How does a small helical protein get a grip on a surface where aromatic and aliphatic side chains lie mixed with hydroxyls and charges? It has to cover the greasy parts without leaving the polar ones short of partners. That was the problem posed by this site on the DUF732 domain-containing protein of Gordonia jinhuaensis. All the structures and binding changes that follow were predicted by computation, and none was observed in an experiment.

The target sequence was: MDDFFVSALRTEHLTFGDEATMVAAGKAVCSGLSNGKSSDEVEEGMRQASGLDPEDASKVVKWSLTVYCTSEMPHYYGLG

The starting design, a 70-residue minibinder, was: NKNKKGKSLSEEEKAGLMEFVKAAKKSPKLRRFLLEQLNKFLDVAENFDSDNEELQEKKKMFREAIKELQ

The binder brought three helices to the site. Its first lay near the target's Thr70, Pro74 and Leu79, its second ran from the target's Tyr77 past Trp63 to Phe4, and its third met the target's Met1, Thr66 and Thr70. Each variant was built on the best design so far, the incumbent, and compared with it.

We began with E13A, in the first helix, where the glutamate only grazed the target from Tyr68 to Ser71. The substitution was predicted to be tolerated, with no gain, and was not kept. Alanine made no lasting contact, so the glutamate had probably contributed little.

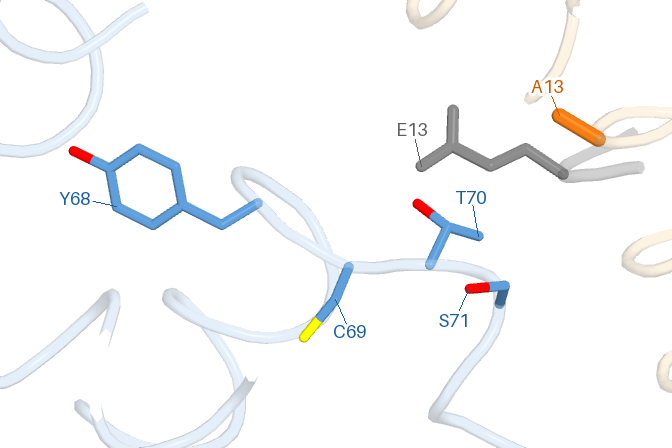
E13A beside target Tyr68, Cys69, Thr70 and Ser71, with the old side chain gray, the new one orange and the target's residues blue. Only one of the repeated predictions is pictured each time, with dashes for its possible hydrogen bonds; only those that persist from model to model count as bonds in the text.

S50G changed a loop serine that had no regular partner on the target. Predicted binding stayed about level. Glycine found no partner either, and the starting design remained the incumbent.

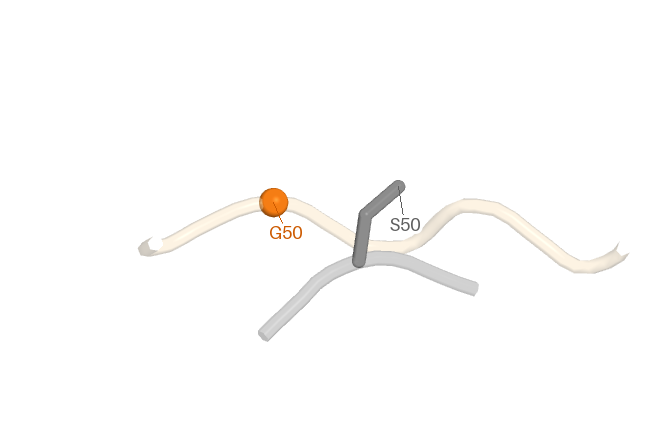
S50G, with no target residue near enough to draw.

Next came E13R+G16N+F62K. In the first helix, Glu13 skimmed the target and Gly16 brushed its Pro74, while in the third, Phe62 rested on the target's Thr66 and Thr70. This variant was predicted to weaken binding. Arg13 and Asn16 held on to nothing. The new lysine hydrogen-bonded to the Thr66 backbone and to Thr70, while binder Lys58 traded its bond to Thr70 for the backbone of target Val67. These bonds may not have repaid the loss of a ring, although the other substitutions could share the blame.

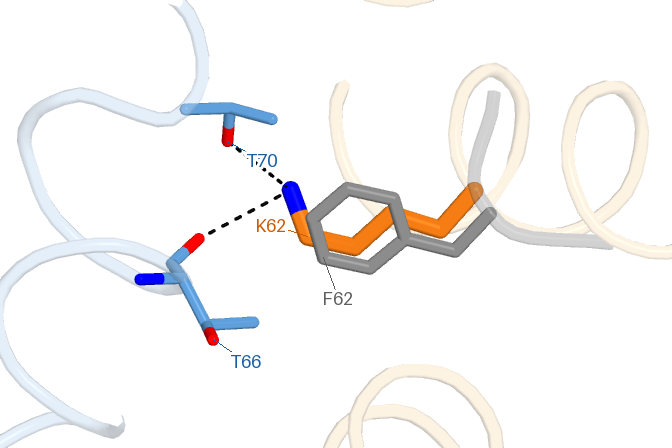
F62K with target Thr66 and Thr70.

N1S+E13A+F62Y altered the free terminal Asn1, the marginal Glu13 and the same phenylalanine over the two threonines. It was predicted to strengthen binding and became the incumbent. Ser1 and Ala13 made no lasting contacts, but Tyr62 still lay against both threonines and added hydrogen bonds to the Thr66 backbone and to Thr70. Threonine offers both a methyl and a hydroxyl, so a ring with a polar tip plausibly suited the spot. Tyrosine was the likeliest contributor, though it was never tested alone.

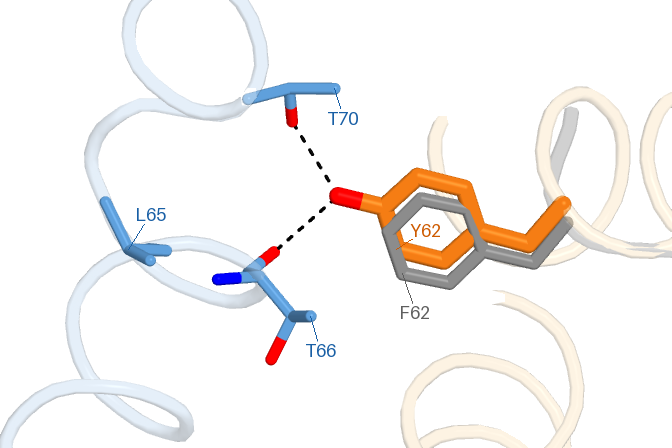
F62Y with target Leu65, Thr66 and Thr70.

L34H+K40R+A45K fell in the second helix. Leu34 touched the target's Met73, Lys40 lay on its Trp63 and formed a salt bridge with its Glu12, and Ala45 met its Phe4. The combination was predicted to be severely damaging. His34 and Arg40 kept the contacts with Met73 and Trp63, but the salt bridge vanished and Lys45 left Phe4. Putting a charge beside that hydrophobic ring may have been costly, and new contacts from binder Gln37 did not compensate.

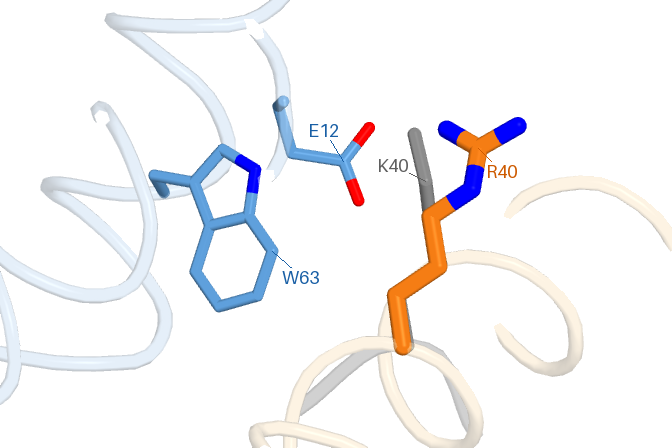
K40R with target Glu12 and Trp63.

F20V shrank a first-helix residue that sat against the target's Met73, Pro74, Tyr77 and Leu79. It was predicted to boost binding greatly and was carried forward. Valine reached the same residues, and the surroundings rearranged. Binder Ala13 gained target Thr70, Glu19 gained Pro74, and Gln37 hydrogen-bonded to Thr66, while binder Leu17, Leu30 and Leu34 each gave up some contact. Here a single substitution earned the credit. The phenyl ring had probably been too bulky to let the helix settle.

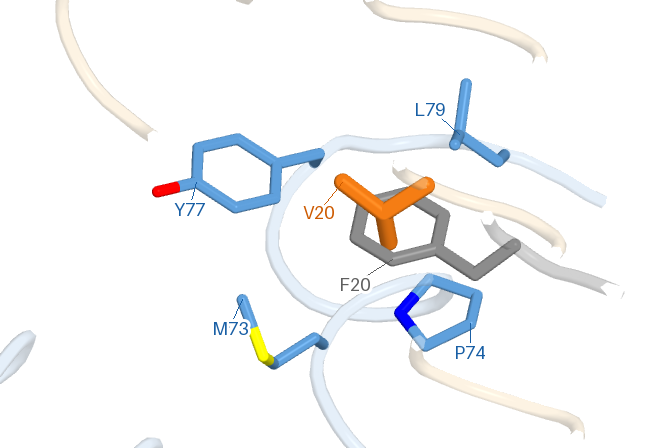
F20V with target Met73, Pro74, Tyr77 and Leu79.

N52P replaced a loop asparagine that just reached the target's Met1. The prediction hardly moved, and the incumbent stayed. Proline lost that faint contact, which apparently mattered little.

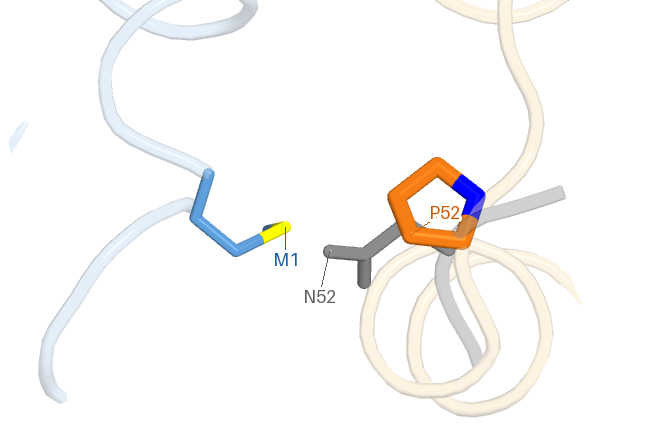
N52P with target Met1.

In L38I+K40N+L55F, Leu38 had been grazing the target's Thr66, Lys40 engaging its Glu12 and Trp63, and third-helix Leu55 covering its Met1 and Phe4. The variant underperformed in silico. Ile38 made no contact, Phe55 kept the leucine's partners, and Asn40 retained only Trp63. Binder Gln37 also switched its hydrogen bonding from Thr66 to the target's Lys62 backbone and Tyr77. A short, neutral asparagine could not form the salt bridge, which was one possible cost among several.

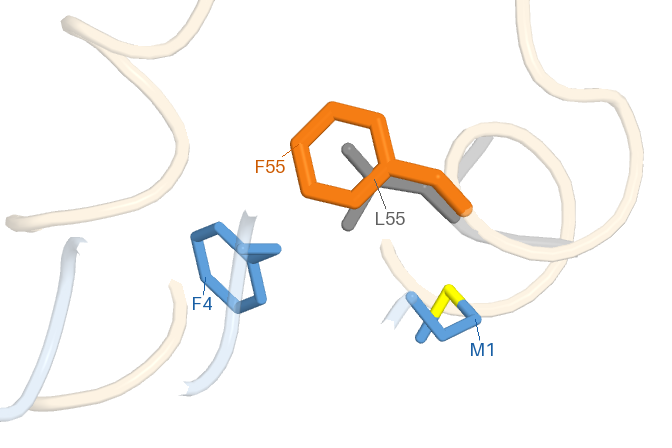
L55F with target Met1 and Phe4.

K4F+E12L+G16A changed the binder's unengaged Lys4, its Glu12 at the edge of target Ser71, and its Gly16, lightly touching Ser71 and Pro74. This was predicted to destabilize the complex. None of the new side chains held a contact, and the binder moved on the target, with Ala13 leaving Thr70, Glu19 leaving Pro74 and Val20 exchanging Met73 for Ser71. The first helix seemed to have lost its seating.

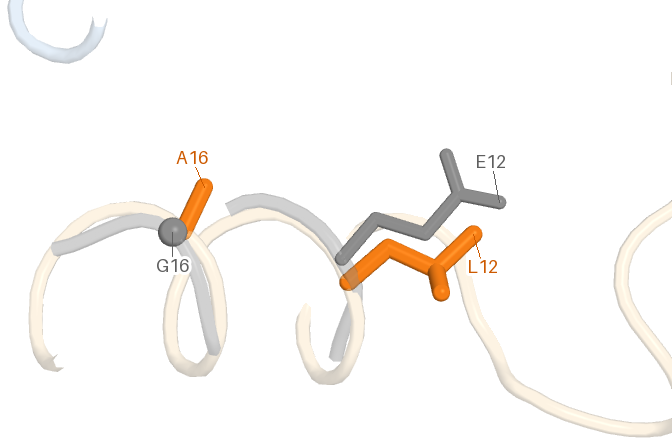
G16A and E12L, with the old binder superimposed on the new pose and no target residue near enough to draw.

E12P+L30E+E54D involved the same binder Glu12, along with Leu30 against the target's Tyr77 and Glu54 against its Met1. It was predicted to diminish binding. Pro12 made no contact, Glu30 only skimmed Tyr77, and Asp54 stayed on Met1, while binder Lys58 lost Met1 and its hydrogen bond to Thr70. Proline can disrupt a helix, and a carboxylate covers an aromatic ring poorly, so either might have hurt.

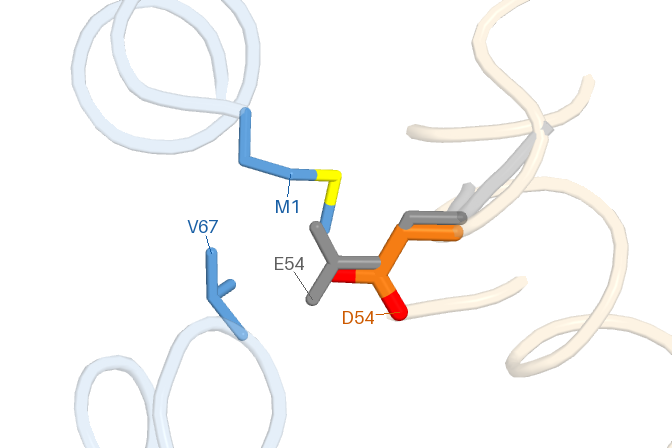
E54D with target Met1 and Val67.

G16A then appeared alone, adding a methyl where glycine brushed the target's Ser71 and Pro74. The substitution was predicted to weaken binding. Alanine kept only a faint touch on Ser71, and the binder shifted, again losing the contacts of Ala13 with Thr70, Glu19 with Pro74 and Val20 with Met73. With the rest of this incumbent unchanged, even a methyl was apparently enough to displace the helix.

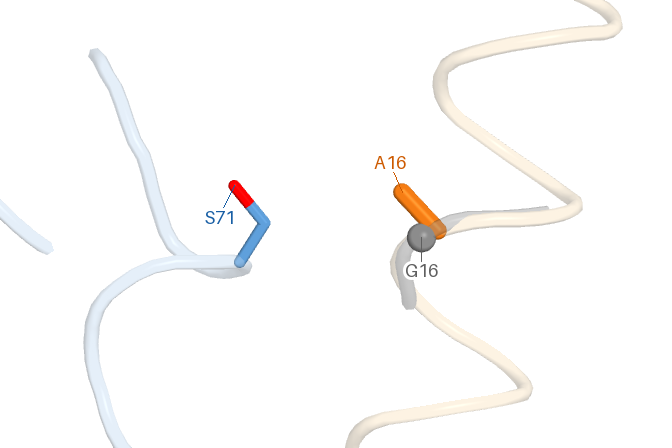
G16A with target Ser71, the old binder superimposed on the new pose.

E19Y+L30Y+Q37M replaced Glu19 on the target's Pro74, Leu30 on its Tyr77, and Gln37, which lay along its Lys62 and Trp63 and hydrogen-bonded to Thr66. The variant underperformed badly in silico. Tyr19 actually added contact with Leu79, including a backbone hydrogen bond. But Tyr30 scarcely reached Tyr77, and Met37, though it touched Lys62 and Thr66, lost Trp63 and the hydrogen bond. Larger or greasier side chains evidently did not guarantee a better fit.

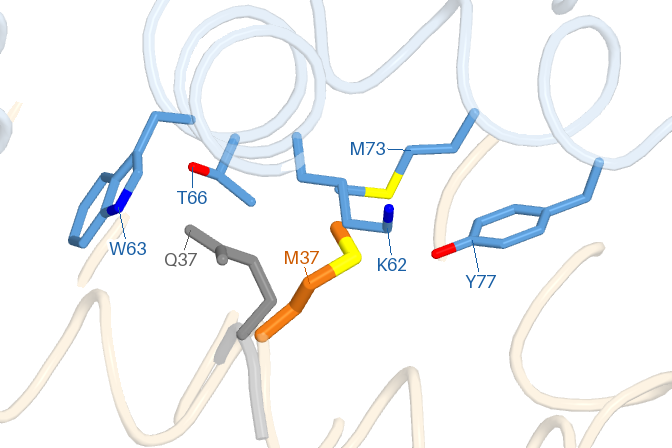
Q37M with target Lys62, Trp63, Thr66, Met73 and Tyr77.

E19S+Q37E+E54V revisited Glu19 and Gln37, with those same partners, and included Glu54 on the target's Met1. It was predicted to be tolerated, without displacing the incumbent. Ser19 only grazed Pro74 and Leu79, Glu37 kept just target Lys62, and Val54 remained on Met1. Binder Lys40 also lost its salt bridge. The contacts did not explain why these losses cost so little, and they cautioned against treating either the bridge or the Gln37 hydrogen bond as indispensable.

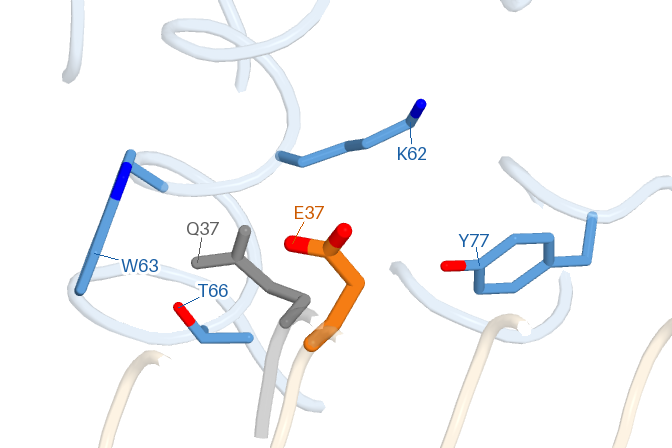
Q37E with target Lys62, Trp63, Thr66 and Tyr77.

E54S shortened that third-helix glutamate beside the target's Met1. Predicted binding was essentially unchanged, and the glutamate stayed. Serine still touched Met1, and binder Asn52 joined it, suggesting that the contact needed neither length nor charge.

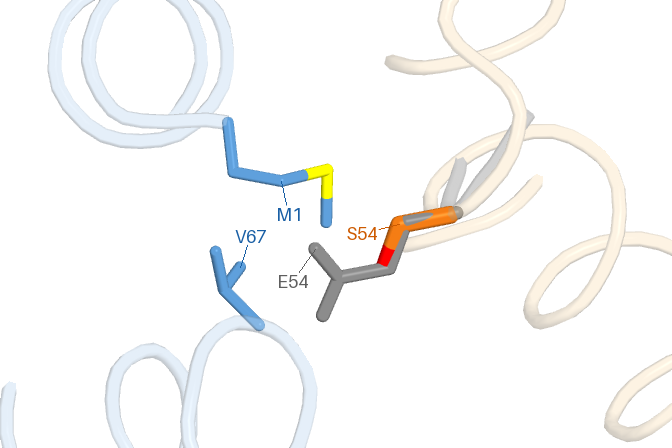
E54S with target Met1 and Val67.

E19Q removed the charge from the residue lying on the target's Pro74. The variant drew level with the incumbent in silico and was not adopted. Glutamine kept Pro74 and hydrogen-bonded to the Leu79 backbone. At such an edge, a new bond may merely have replaced one to water.

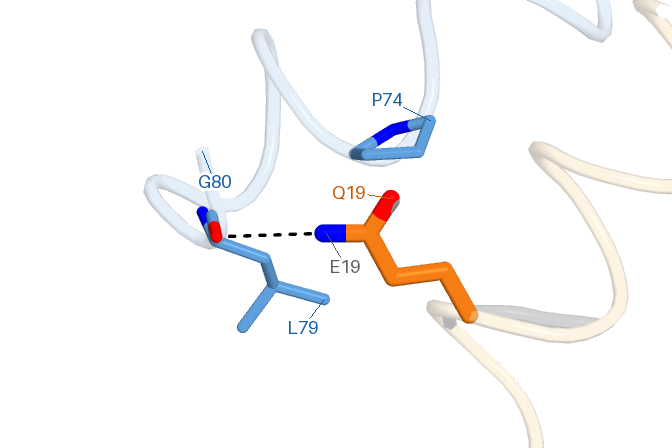
E19Q with target Pro74, Leu79 and Gly80.

K2L changed a lysine in the binder's N-terminal tail, which had no hold on the target. It was predicted to be neutral and was set aside. Leucine was equally unengaged.

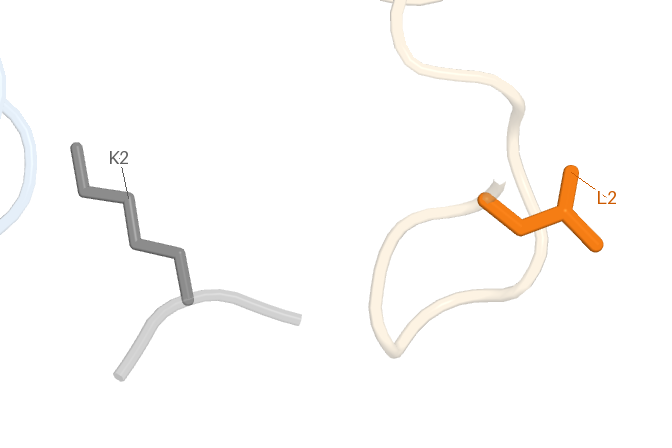
K2L, with the old binder superimposed on the new pose and no target residue near enough to draw.

K2Y put a ring in place of the same free lysine. This too left predicted binding about where it was, and the incumbent stood. Tyrosine found no partner, so the position seemed to lie outside the interface.

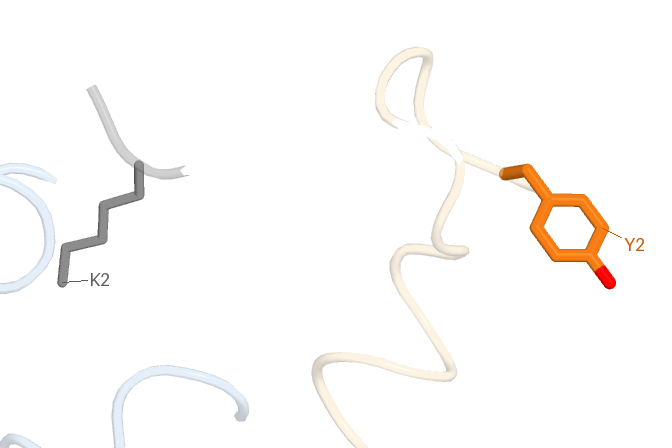
K2Y, with the old binder superimposed on the new pose and no target residue near enough to draw.

G16A+F33E+L34Q combined the glycine near the target's Ser71 and Pro74 with two second-helix positions. By now Phe33 had no regular contact, and Leu34 only brushed the target's Met73. The variant was predicted to stabilize the complex and became the incumbent. Ala16 now sat against Ser71 and Pro74, Glu33 came lightly up to target Lys62 and Tyr77, and Gln34 both lay against Tyr77 and hydrogen-bonded to it. Binder Met61 also gained Thr70. Since G16A alone had been unfavorable, the changes at 33 and 34 probably made the difference, perhaps by steadying the binder so that the methyl could fit. Their separate contributions remained unknown.

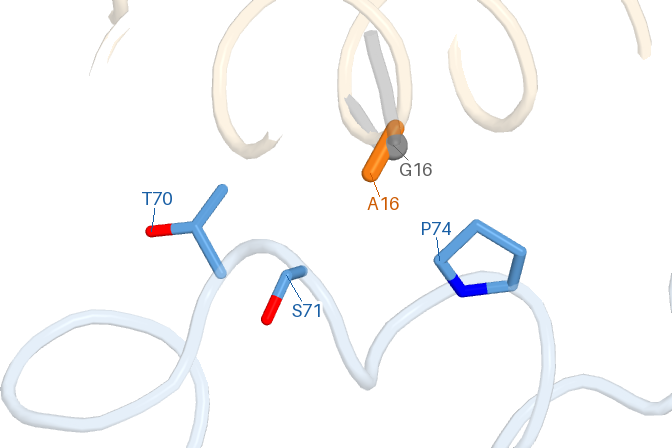
G16A with target Thr70, Ser71 and Pro74.

E12Q neutralized the binder's Glu12, which now rested on target Ser71. It was predicted to be tolerated, with no advantage, and was not kept. Glutamine let go of Ser71, so that contact was probably worth little.

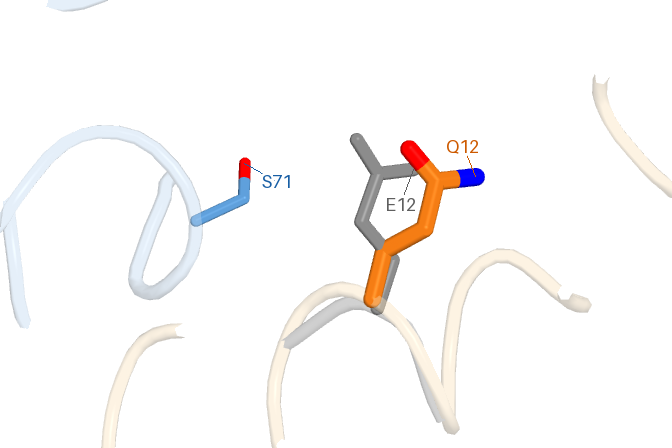
E12Q with target Ser71.

The best design therefore carried N1S+E13A+G16A+F20V+F33E+L34Q+F62Y. It was predicted to bind far better than the start, and its interface was modelled with confidence.

Its sequence was: SKNKKGKSLSEEAKAALMEVVKAAKKSPKLRREQLEQLNKFLDVAENFDSDNEELQEKKKMYREAIKELQ

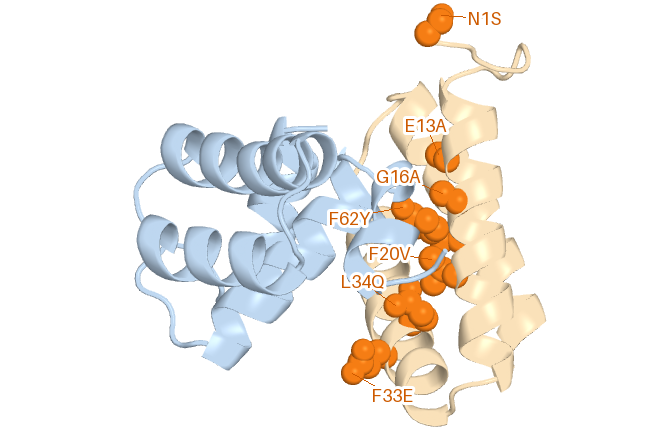
The final complex, with the target pale blue, the binder pale orange and the side chains that differ from the start as orange spheres.

So what did this target want? The predictions favored a hydrophobic center, with binder Phe41, Val44, Ala45, Phe48 and Leu55 gathered around the target's Phe4, and Phe41 and Val44 also covering Trp63. That center persisted from start to finish, though much of it was never varied. The clearest preference was for a compact hydrophobic residue at binder position 20, with valine fitting against Met73, Pro74 and Leu79.

Where the target offered hydroxyls, the favored designs combined close contact with hydrogen bonding: binder Tyr62 at Thr66 and Thr70, and Gln34 at Tyr77, each introduced alongside other substitutions. They also retained Leu30 on Tyr77, Gln37 at Thr66, Lys58 at Thr70, and Lys40 between target Trp63 and Glu12. Alanine at position 16 was favored only in company with Glu33 and Gln34.

The predictions argued against a bulky ring at binder position 20 and, less firmly because the substitutions came in groups, against lysine at 45 or 62 and against replacing Leu30 or Lys40. Changes to the tail, the loop and the edge of the site generally bought nothing by themselves, even when they added a hydrogen bond.